# Shaping a nanobody against YlmA

An aspartate sits on a loop of YlmA, a putative ABC transporter ATP-binding protein from Actinomycetes, next to a helix studded with charged and oily side chains. Our starting nanobody was modelled with its CDR2 loop gathered around that aspartate.

Target sequence: MNTVIELDDVALTRGETQILNNITWNTHRGEQWAVLGANGAGKTSLVRVASGKVQPTSGSVRFDGSSVTDLQPQELASRCSLVSLSTTQRLRPSMRVIDVVRSAAWGVSAPFAETYEDIDTQRARDLLGLFSVDHLEERPFHTLSEGERQRIVLARGLMSDPEVLILDEPTAGLDLGARELLIAAMEEIIAGKNAPQVILVTHHLEEIPQGVTHAAVMKDGEIFAAGTVNEVLNGRVLSDAFELALSVENENGRWFARGLPR

Starting nanobody: EVQLVESGGGLVQPGGSLRLSCAASGFDFSLSFMSWVRQAPGKGLEWVSYITRGELLINYADSVKGRFTISRDNSKNTLYLQMNSLRAEDTASYYCARLGPGEDGPPVWGQGTLVTVSS

Predicted structure:
């Protein structure tokens, strides 16, 4: 089967508020996705439902051909990793960086538990090295810059070697330099051998890394448009979605949008 | 039910090569992280190599880097260790081990296969 994430007629209601309205959305192997939309469009709720963190009010959700309700939550969480603000909020500020990443590991009690602990530590170091933050392993997490913290949380999200990596606004609050370093890290993940399917939730086209192949634009709890980046990331579609005259450009694989004079 | 069965050990001269295999059954091998560990006579356990389920991470103990290669074939539920340029200090029982994720409980490891490097 070629589908990875499959939402069919998904609705999500919280109280009297309808957050997601009849969402049908599929991703396929080899695709790399960006999910765009205004604040309040439902982007975060979409990926929480897609990753099995939130049960939809109606409709069905499948992961790799299995209903998410048929998978053990811990198994699904290891195969479909979600990096979000709530992930960061669960971390104790005084934790050492190495422990932040290791805390995503699967601990066991065993006759050679010391050997397993050594391997878990080495895996955590290897991940920190991928994001050029291994020199920080002994530092308390709260002493780091926001950009450094985001790269460590990204490293933590890869500890399970997931099939899908969902990044919910990972560049929020970063200055230009820190943002561009994180985008470069995402590009390396996407270009890597046996890369996970990355799903990037963002407000800004300039944050979309090279190698993203598909995009969805959300509006008012619905998918307004979805398809290849060329089908979706253009002036016509984005102007209609945001109800604003916009130009959209791609330069060397990076996307930009700006308002047009009235 | 869960089983790991190592094979391919034996007697080899220094500088020689061996390929170890580990046949896995009773669990979803494709979702598991796997490792080779070894125990030399009279010594403690030493991790040799690990490989994650999608091969995002592969690494080796310093003592074997550049000489040993871990690999996996998820379609055959089999883990491999290619050992080249063998040295006397590589003499050990070699064990295949499942690390996780996706499993809570005791680690799963095989009965081992003996590798003897001797002239």
């Amino acid at each position: 089967m070629n589908t990875v994430i499959e939402l069919d007629d998904v609705a999500l209601t919280r109280g009297e508020t309808q957050i997601l309205n009849n969402i049908t959305w599929n991703t396929h192997r080899g695709e790399q996705w960006a999910v765009l939309g205004a604040n309040g469009a439902g982007k975060t709720s979409l990926v929480r439902v897609a990753s099995g963190k939130v049960q939809p009010t109606s409709g069905s959700v499948r992961f790799d051909g299995s209903s998410v309700t048929d998978l053990q939550p811990q198994e699904l969480a290891s195969r479909c990793s979600l990096v979000s603000l709530s992930t960061t909020q669960r971390l104790r500020p005084s934790m050492r960086v190495i422990d932040v990443v290791r805390s995503a590991a699967w601990g066991v009690s065993a006759p050679f538990a010391e050997t397993y602990e050594d391997i878990d530590t080495q895996r955590a170091r290897d991940l920190l090295g991928l994001f050029s933050v291994d020199h920080l392993e002994e530092r308390p997490f709260h002493t780091l810059s926001e950009g450094e913290r985001q790269r460590i949380v990204l490293a933590r999200g890869l500890m399970s070697d997931p099939e899908v990596l969902i990044l919910d606004e990972p560049t929020a609050g970063l200055d230009l330099g820190a943002r561009e370093l994180l985008i470069a890290a995402m590009e390396e993940i996407i270009a890597g051998k046996n890369a996970p399917q990355v799903i990037l939730v963002t407000h800004h086209l300039e944050e979309i890394p090279q190698g993203v192949t598909h995009a969805a634009v959300m509006k008012d709890g619905e998918i307004f448009a979805a398809g290849t980046v060329n089908e979706v990331l253009n002036g016509r579609v984005l102007s209609d979605a945001f109800e604003l005259a916009l130009s959209v450009e791609n330069e060397n694989g990076r996307w930009f949008a700006r308002g047009l004079p009235r | 039910e869960v089983q790991l069965v190592e094979s391919g050990g034996g007697l080899v001269q220094p500088g020689g090569s061996l390929r170890l295999s580990c046949a896995a059954s009773g669990f979803d091998f494709s979702l598991s992280f796997m490792s080779w560990v070894r125990q030399a006579p009279g010594k403690g356990l030493e991790w040799v190599s690990y490989i994650t389920r999608g091969e995002l991470l592969i690494n080796y103990a310093d003592s074997v880097k550049g000489r040993f290669t871990i690999s996996r074939d998820n379609s055959k539920n089999t883990l491999y260790l290619q050992m080249n340029s063998l040295r006397a200090e590589d003499t050990a029982s070699y064990y295949c081990a499942r690390l996780g994720p996706g499993e809570d409980g005791p680690p799963v490891w095989g009965q081992g296969t003996l590798v003897t490097v001797s002239s």

The structures are computed, and each effect on binding is a judgment drawn from a prediction model's rating of the interface, with nothing measured. Numbering runs sequentially along each chain and follows no antibody scheme.

The aspartate is the target's Asp161. Nearby, CDR2 also covered the helix from Ile119 to Leu127, while CDR3 and the framework met the target's Trp106, Phe112 and Tyr116. Each round changed the template, meaning the best nanobody so far.

## Round 1: T52R/L56N/L57H

In the binder's CDR2, Thr52 and the Leu56 backbone hydrogen-bonded to the target's Asp161. Leu56 also touched Leu158, and Leu57 lay across Arg123, Asp126 and Leu127.

Predicted binding was sharply reduced, and the template stayed. The variant could not be placed reliably. Losing two leucines from a partly oily surface may have hurt, as may crowding by arginine.

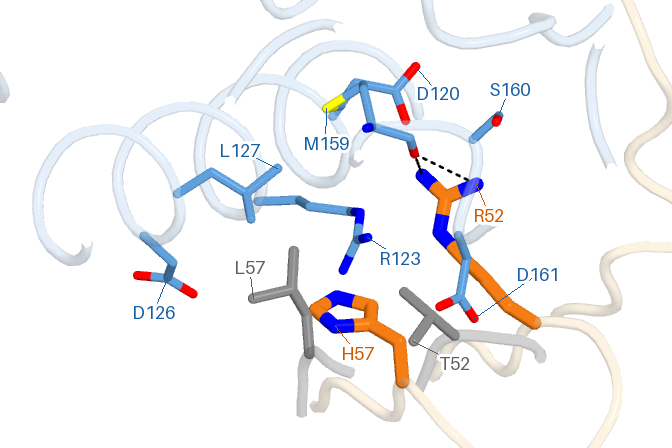
T52R and L57H near the target's Arg123, Asp126 and Asp161, with old side chains in gray, new ones in orange and target residues in blue. In every panel, a dashed line is a polar contact in that particular model; the text counts only contacts that most of the models share.

## Round 2: G54K/E103I

The backbone of the binder's Gly54 hydrogen-bonded to the target's Asp161 and Asn194. In CDR3, Glu103 only grazed Trp106 and Val108.

Predicted binding was essentially unchanged, so neither change was kept. Lys54 preserved the backbone bonds and leaned on Asp161 and Glu163, while Ile103 met Gln74, Glu75 and Trp106. The extra contacts brought no clear benefit.

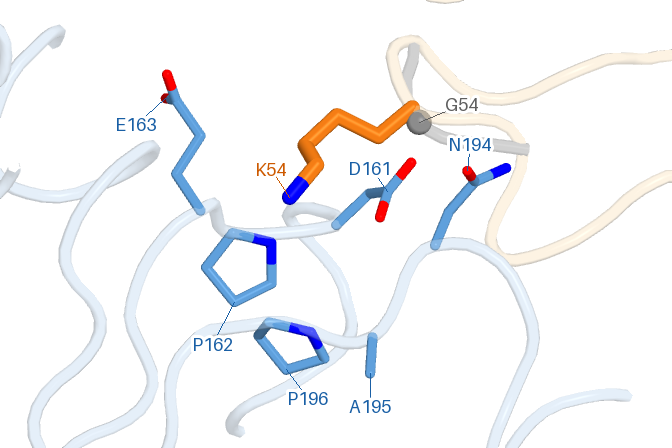
G54K beside the target's Asp161, Glu163 and Asn194.

## Round 3: P101Y/P106L/P107D

Of these CDR3 prolines, Pro101 rested on the target's Ser78 and Trp106, and Pro107 on Ala110 and Tyr116. The binder's Pro106 had no consistent partner.

The variant was dropped, with predicted binding greatly reduced and no dependable pose. Proline restricts the backbone, so removing three may have loosened the loop.

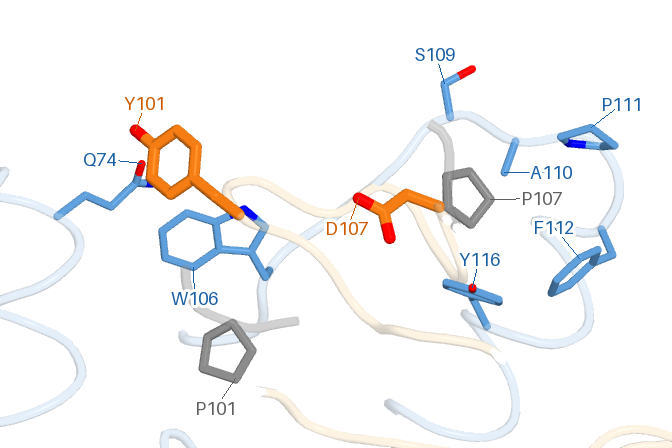
P107D and P101Y, overlaid on the template's pose, near the target's Trp106, Ala110 and Tyr116.

## Round 4: Y50Q/R53L/E103P

The binder's Tyr50 lay against the target's Ile119 and Arg123 and hydrogen-bonded to Asp126. Arg53 bonded to Ser78 and the backbones of Ser160 and Asp161, while Glu103 brushed Trp106 and Val108.

Predicted binding was much reduced, leaving the template in place. No convincing complex emerged. Glutamine lacks tyrosine's broad ring and leucine cannot supply arginine's hydrogen bonds, so either loss could have mattered.

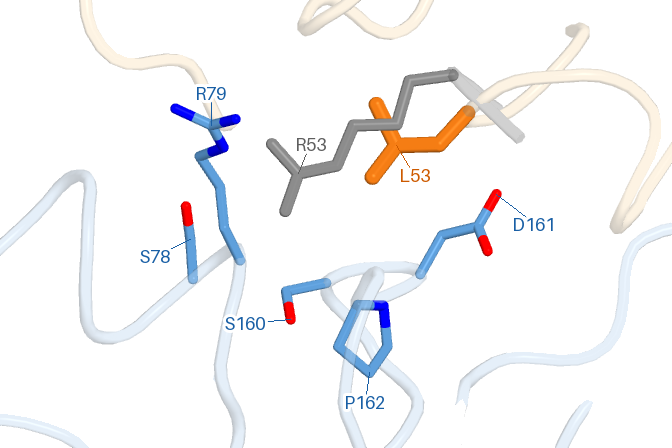
R53L, overlaid on the template's pose, near the target's Ser78, Ser160 and Asp161.

## Round 5: L31P/F33W/P101A

In CDR1, Leu31 touched the target's Arg79, and Phe33 sat against Arg123, Ser160 and Asp161. CDR3's Pro101 contacted Ser78 and Trp106.

This set left predicted binding heavily reduced and the pose uncertain, and it was discarded. Tryptophan may have been too bulky, or proline may have distorted CDR1.

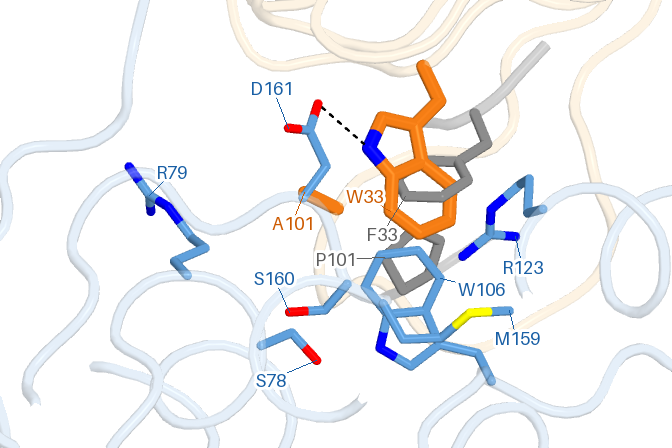
F33W and P101A near the target's Ser78, Trp106, Arg123 and Asp161.

## Round 6: G54S

The binder's Gly54 had only its backbone to offer the target's Asp161 and Asn194.

Predicted binding was improved, and this became the template. Ser54 hydrogen-bonded to Asp161 through its side chain, which Lys54 had not done. A short hydroxyl donor probably suits that carboxylate. CDR1 also shifted: Leu31 traded the target's Arg79 for Glu163, Phe33 left Ser160 and Asp161 and reached Ile119, and Ser35 bonded to Tyr116.

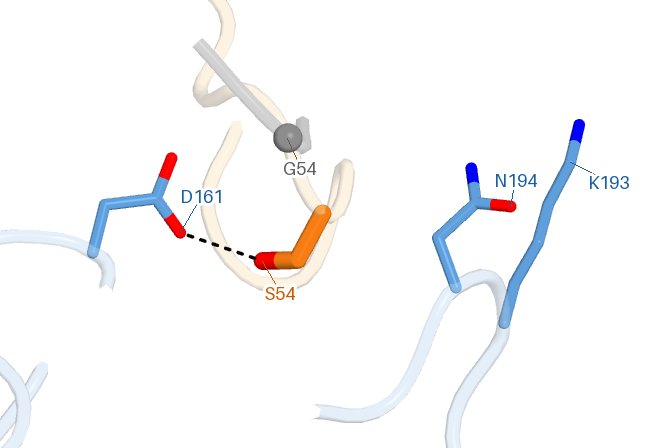
G54S with the target's Asp161, Lys193 and Asn194.

## Round 7: G100D

In CDR3, Gly100 made only glancing contact with the target's Trp106.

With this one change, predicted binding was steeply reduced, so glycine stayed. The variant had no trustworthy pose. One plausible reason is that a carboxylate beside the aromatic ring would lose water without gaining a partner.

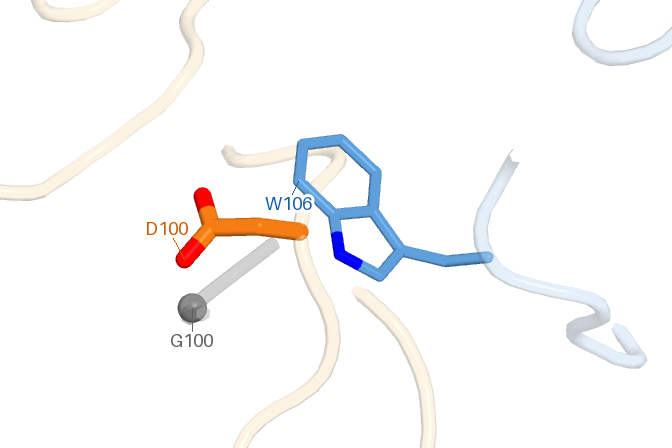
G100D next to the target's Trp106.

## Round 8: Y50V/L57I/G105S

The binder's Tyr50 still contacted the target's Ile119, Arg123 and Asp126, and Leu57 touched Asp126 and Leu127. Gly105 shared a backbone hydrogen bond with the target's Gly107.

Predicted binding was severely reduced, no clear pose formed, and the template stood. As in round 4, suspicion falls on the loss of Tyr50's ring and hydroxyl, though neither round tested that alone.

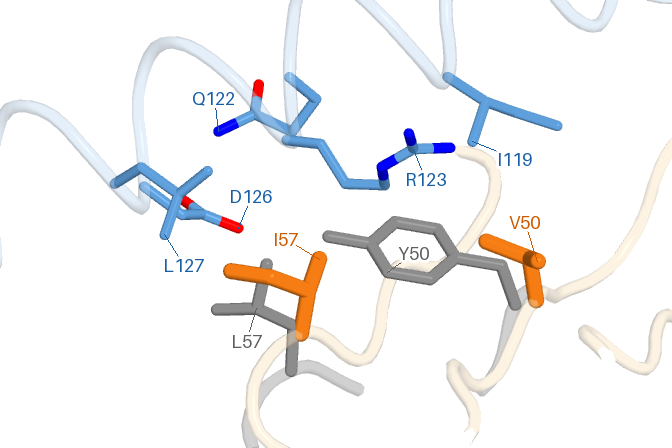
L57I and Y50V along the target's Ile119, Arg123, Asp126 and Leu127.

## Round 9: F33M/N59D/P101K

By now the binder's Phe33 touched the target's Trp106, Tyr116, Ile119 and Arg123. Asn59 hydrogen-bonded to Asp126, and Pro101 rested on Arg79.

Together the changes improved predicted binding, and all were carried forward. Met33 settled against Arg123 and Asp161, and Lys101 bonded to the Asp161 backbone. Asp59 bonded to Gln122, despite sitting near the like charge of Asp126. The binder's Trp109 gained a bond to Tyr116 as Ser35 lost its own. Lysine's long reach may have helped secure the acidic loop, but the credit is shared.

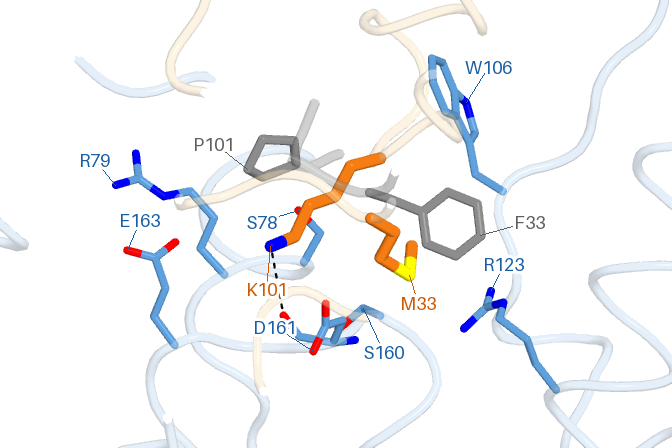
F33M and P101K near the target's Arg79, Trp106, Arg123 and Asp161.

## Round 10: L57V/D104V

The binder's Leu57 lay on the target's Asp126 and Leu127, while Asp104 in CDR3 had no lasting contact.

The pair gave improved predicted binding and joined the template. Val57 kept the same partners, and Val104 found no regular one. The binder's Leu56 moved from the target's Leu130 to Leu158. A smaller neighbour may have let it resettle, but the contacts do not clearly explain the gain.

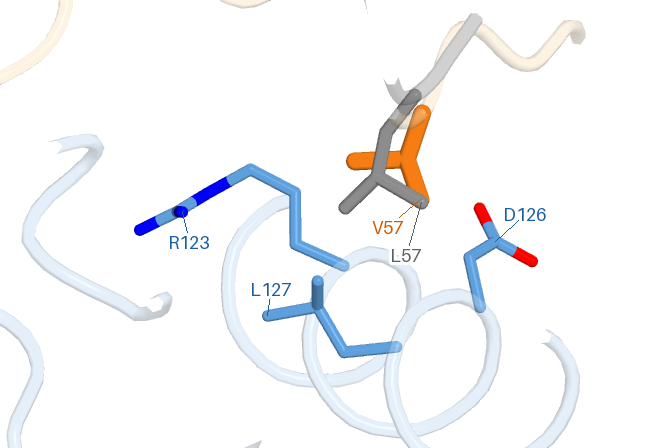
L57V against the target's Arg123, Asp126 and Leu127.

## Round 11: R98H/G100P/E103G

In CDR3, Arg98 skimmed the target's Tyr116 and Gly100 skimmed Trp106. Glu103 rested on Gln74 and Trp106.

Predicted binding was improved, and the template took all three changes. The new residues themselves had little contact with the target. Elsewhere, Ser35 regained its bond to Tyr116, Leu99 traded Ile119 for Val108, and Val104 reached Gln72, while Met33 left Asp161 and Pro107 left Tyr116. The benefit may have come from reshaping the loop. Position 100 evidently did not require glycine.

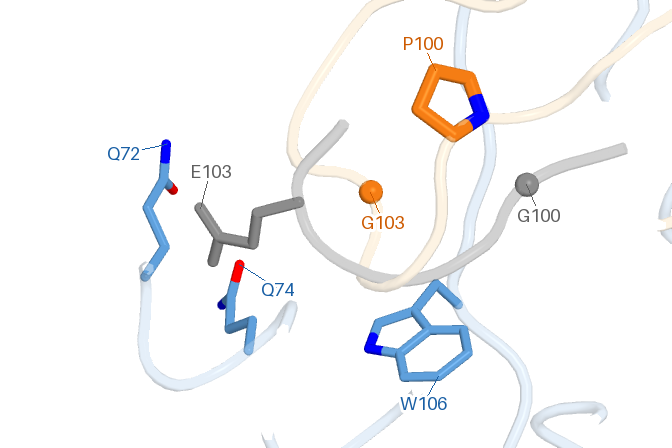
E103G and G100P near the target's Gln72, Gln74 and Trp106.

## Round 12: A97S/L99I

At the base of CDR3, Ala97 touched the target's Phe112, and Leu99 sat against Val108 and Tyr116.

Predicted binding came out about unchanged, and the template was retained. Ser97 hydrogen-bonded to Tyr116, Ile99 added Trp106 to its contacts, and the binder's Pro100 backbone bonded to Trp106. These gains may only have offset the lost contact with Phe112.

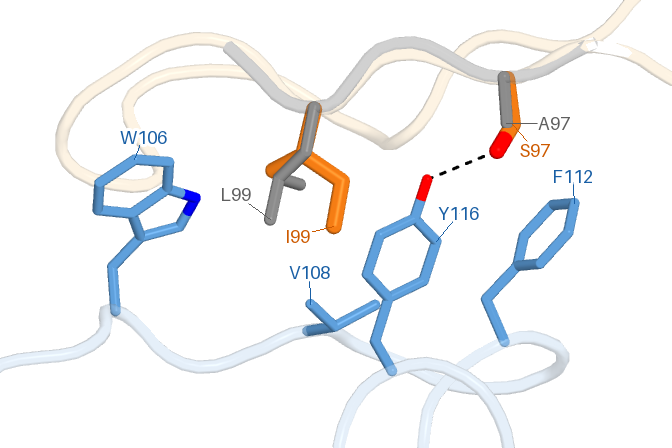
L99I and A97S among the target's Trp106, Val108, Phe112 and Tyr116.

## Round 13: L56P/G103Y

The binder's Leu56 nestled against the target's Leu158 and Ile189, while Gly103 lightly touched Trp106.

Predicted binding was strongly reduced, and the pair was set aside. Pro56 contacted Leu130 instead, and Tyr103 hardly reached the target's Gly107. Despite new contacts with Lys193 and Arg79, the binder's Met33 lost Arg123, Val57 lost Leu127, and Val104 lost Gln72. Proline probably filled the oily patch poorly and bent CDR2, although tyrosine may have contributed.

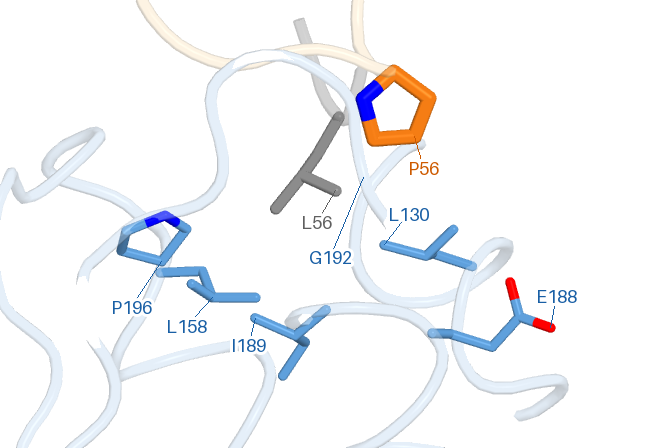
L56P near the target's Leu130, Leu158 and Ile189.

## Round 14: S30Q/T52K/L99Y

The binder's Ser30 had no stable partner. Thr52 sat against the target's Asp161, and Leu99 against Val108 and Tyr116.

The template held, as predicted binding was drastically reduced and the pose unresolved. Like arginine in round 1, lysine at 52 may have been too long despite its complementary charge. A bulky Tyr99 is another candidate.

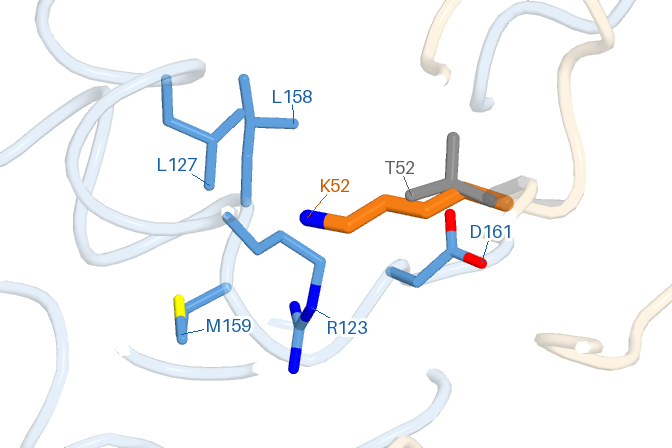
T52K, overlaid on the template's pose, near the target's Arg123, Leu158 and Asp161.

## Round 15: L56F/V57A/D59H

In CDR2, Leu56 touched the target's Leu158 and Ile189, Val57 touched Asp126 and Leu127, and Asp59 hydrogen-bonded to Gln122.

Predicted binding was reduced by a wide margin, and nothing was kept. With no reliable pose, the cause is uncertain: phenylalanine may have overfilled its space, alanine covered too little, or histidine disrupted the Gln122 bond.

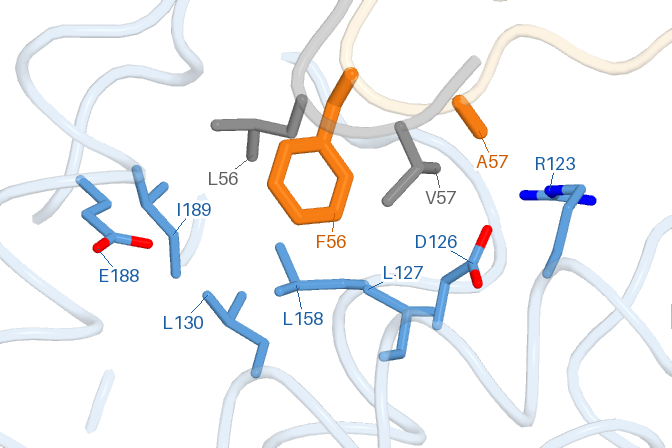
L56F and V57A near the target's Asp126, Leu127, Leu158 and Ile189.

## Round 16: D59N

The binder's Asp59 hydrogen-bonded to the target's Gln122 while lying close to the negatively charged Asp126.

Restoring asparagine reduced predicted binding, so aspartate stayed. Asn59 bonded to Asp126 instead, and the binder's Tyr50 gained contacts with Gln122 and the Arg123 backbone. In this template, the bond from aspartate to Gln122 apparently outweighed the nearby repulsion.

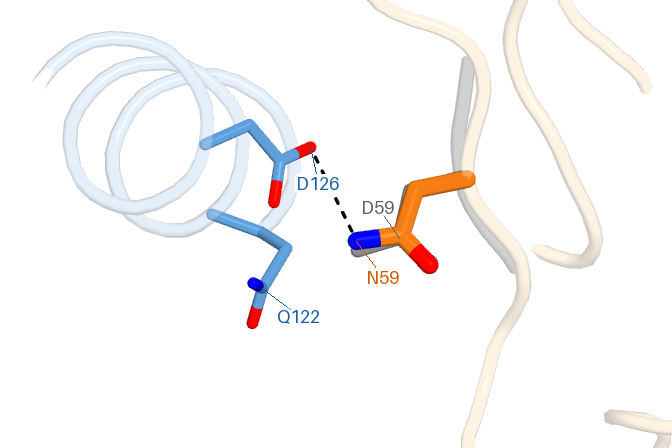
D59N between the target's Gln122 and Asp126.

## What YlmA wants from a binder

The best design came from round 11, combining F33M/G54S/L57V/N59D/R98H/G100P/P101K/E103G/D104V. Its predicted binding was greatly improved over the start, with a confidently modelled interface.

Final nanobody: EVQLVESGGGLVQPGGSLRLSCAASGFDFSLSMMSWVRQAPGKGLEWVSYITRSELVIDYADSVKGRFTISRDNSKNTLYLQMNSLRAEDTASYYCAHLPKGGVGPPVWGQGTLVTVSS

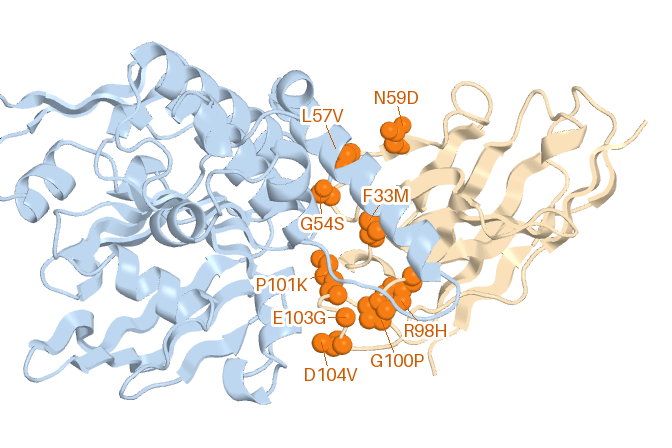
The final complex, with the target in pale blue, the binder in pale orange and side chains that differ from the start as orange spheres.

The predictions favor hydrogen-bond donors around the target's Asp161: a small serine at binder position 54, with Arg53 and Lys101 reaching the loop's backbone and a compact Thr52 alongside. On the neighbouring helix, they favor Tyr50 across Ile119, Arg123 and Asp126, and aspartate at 59 facing Gln122. Only the choices at 54 and 59 were tested singly.

Medium-sized nonpolar side chains suit the rest, with the binder's Met33 on Arg123, Leu56 on Leu158 and Ile189, Val57 on Leu127, and Leu99 on Val108 and Tyr116. The framework's Val37, Leu45 and Trp109 cover the target's Phe112, and Trp47 covers Ile119.

The predictions argue most directly against aspartate at binder position 100. On the weaker evidence of combined changes, they also disfavor long basic residues at 52, replacing Tyr50 or Leu56, and stripping several prolines from CDR3 at once.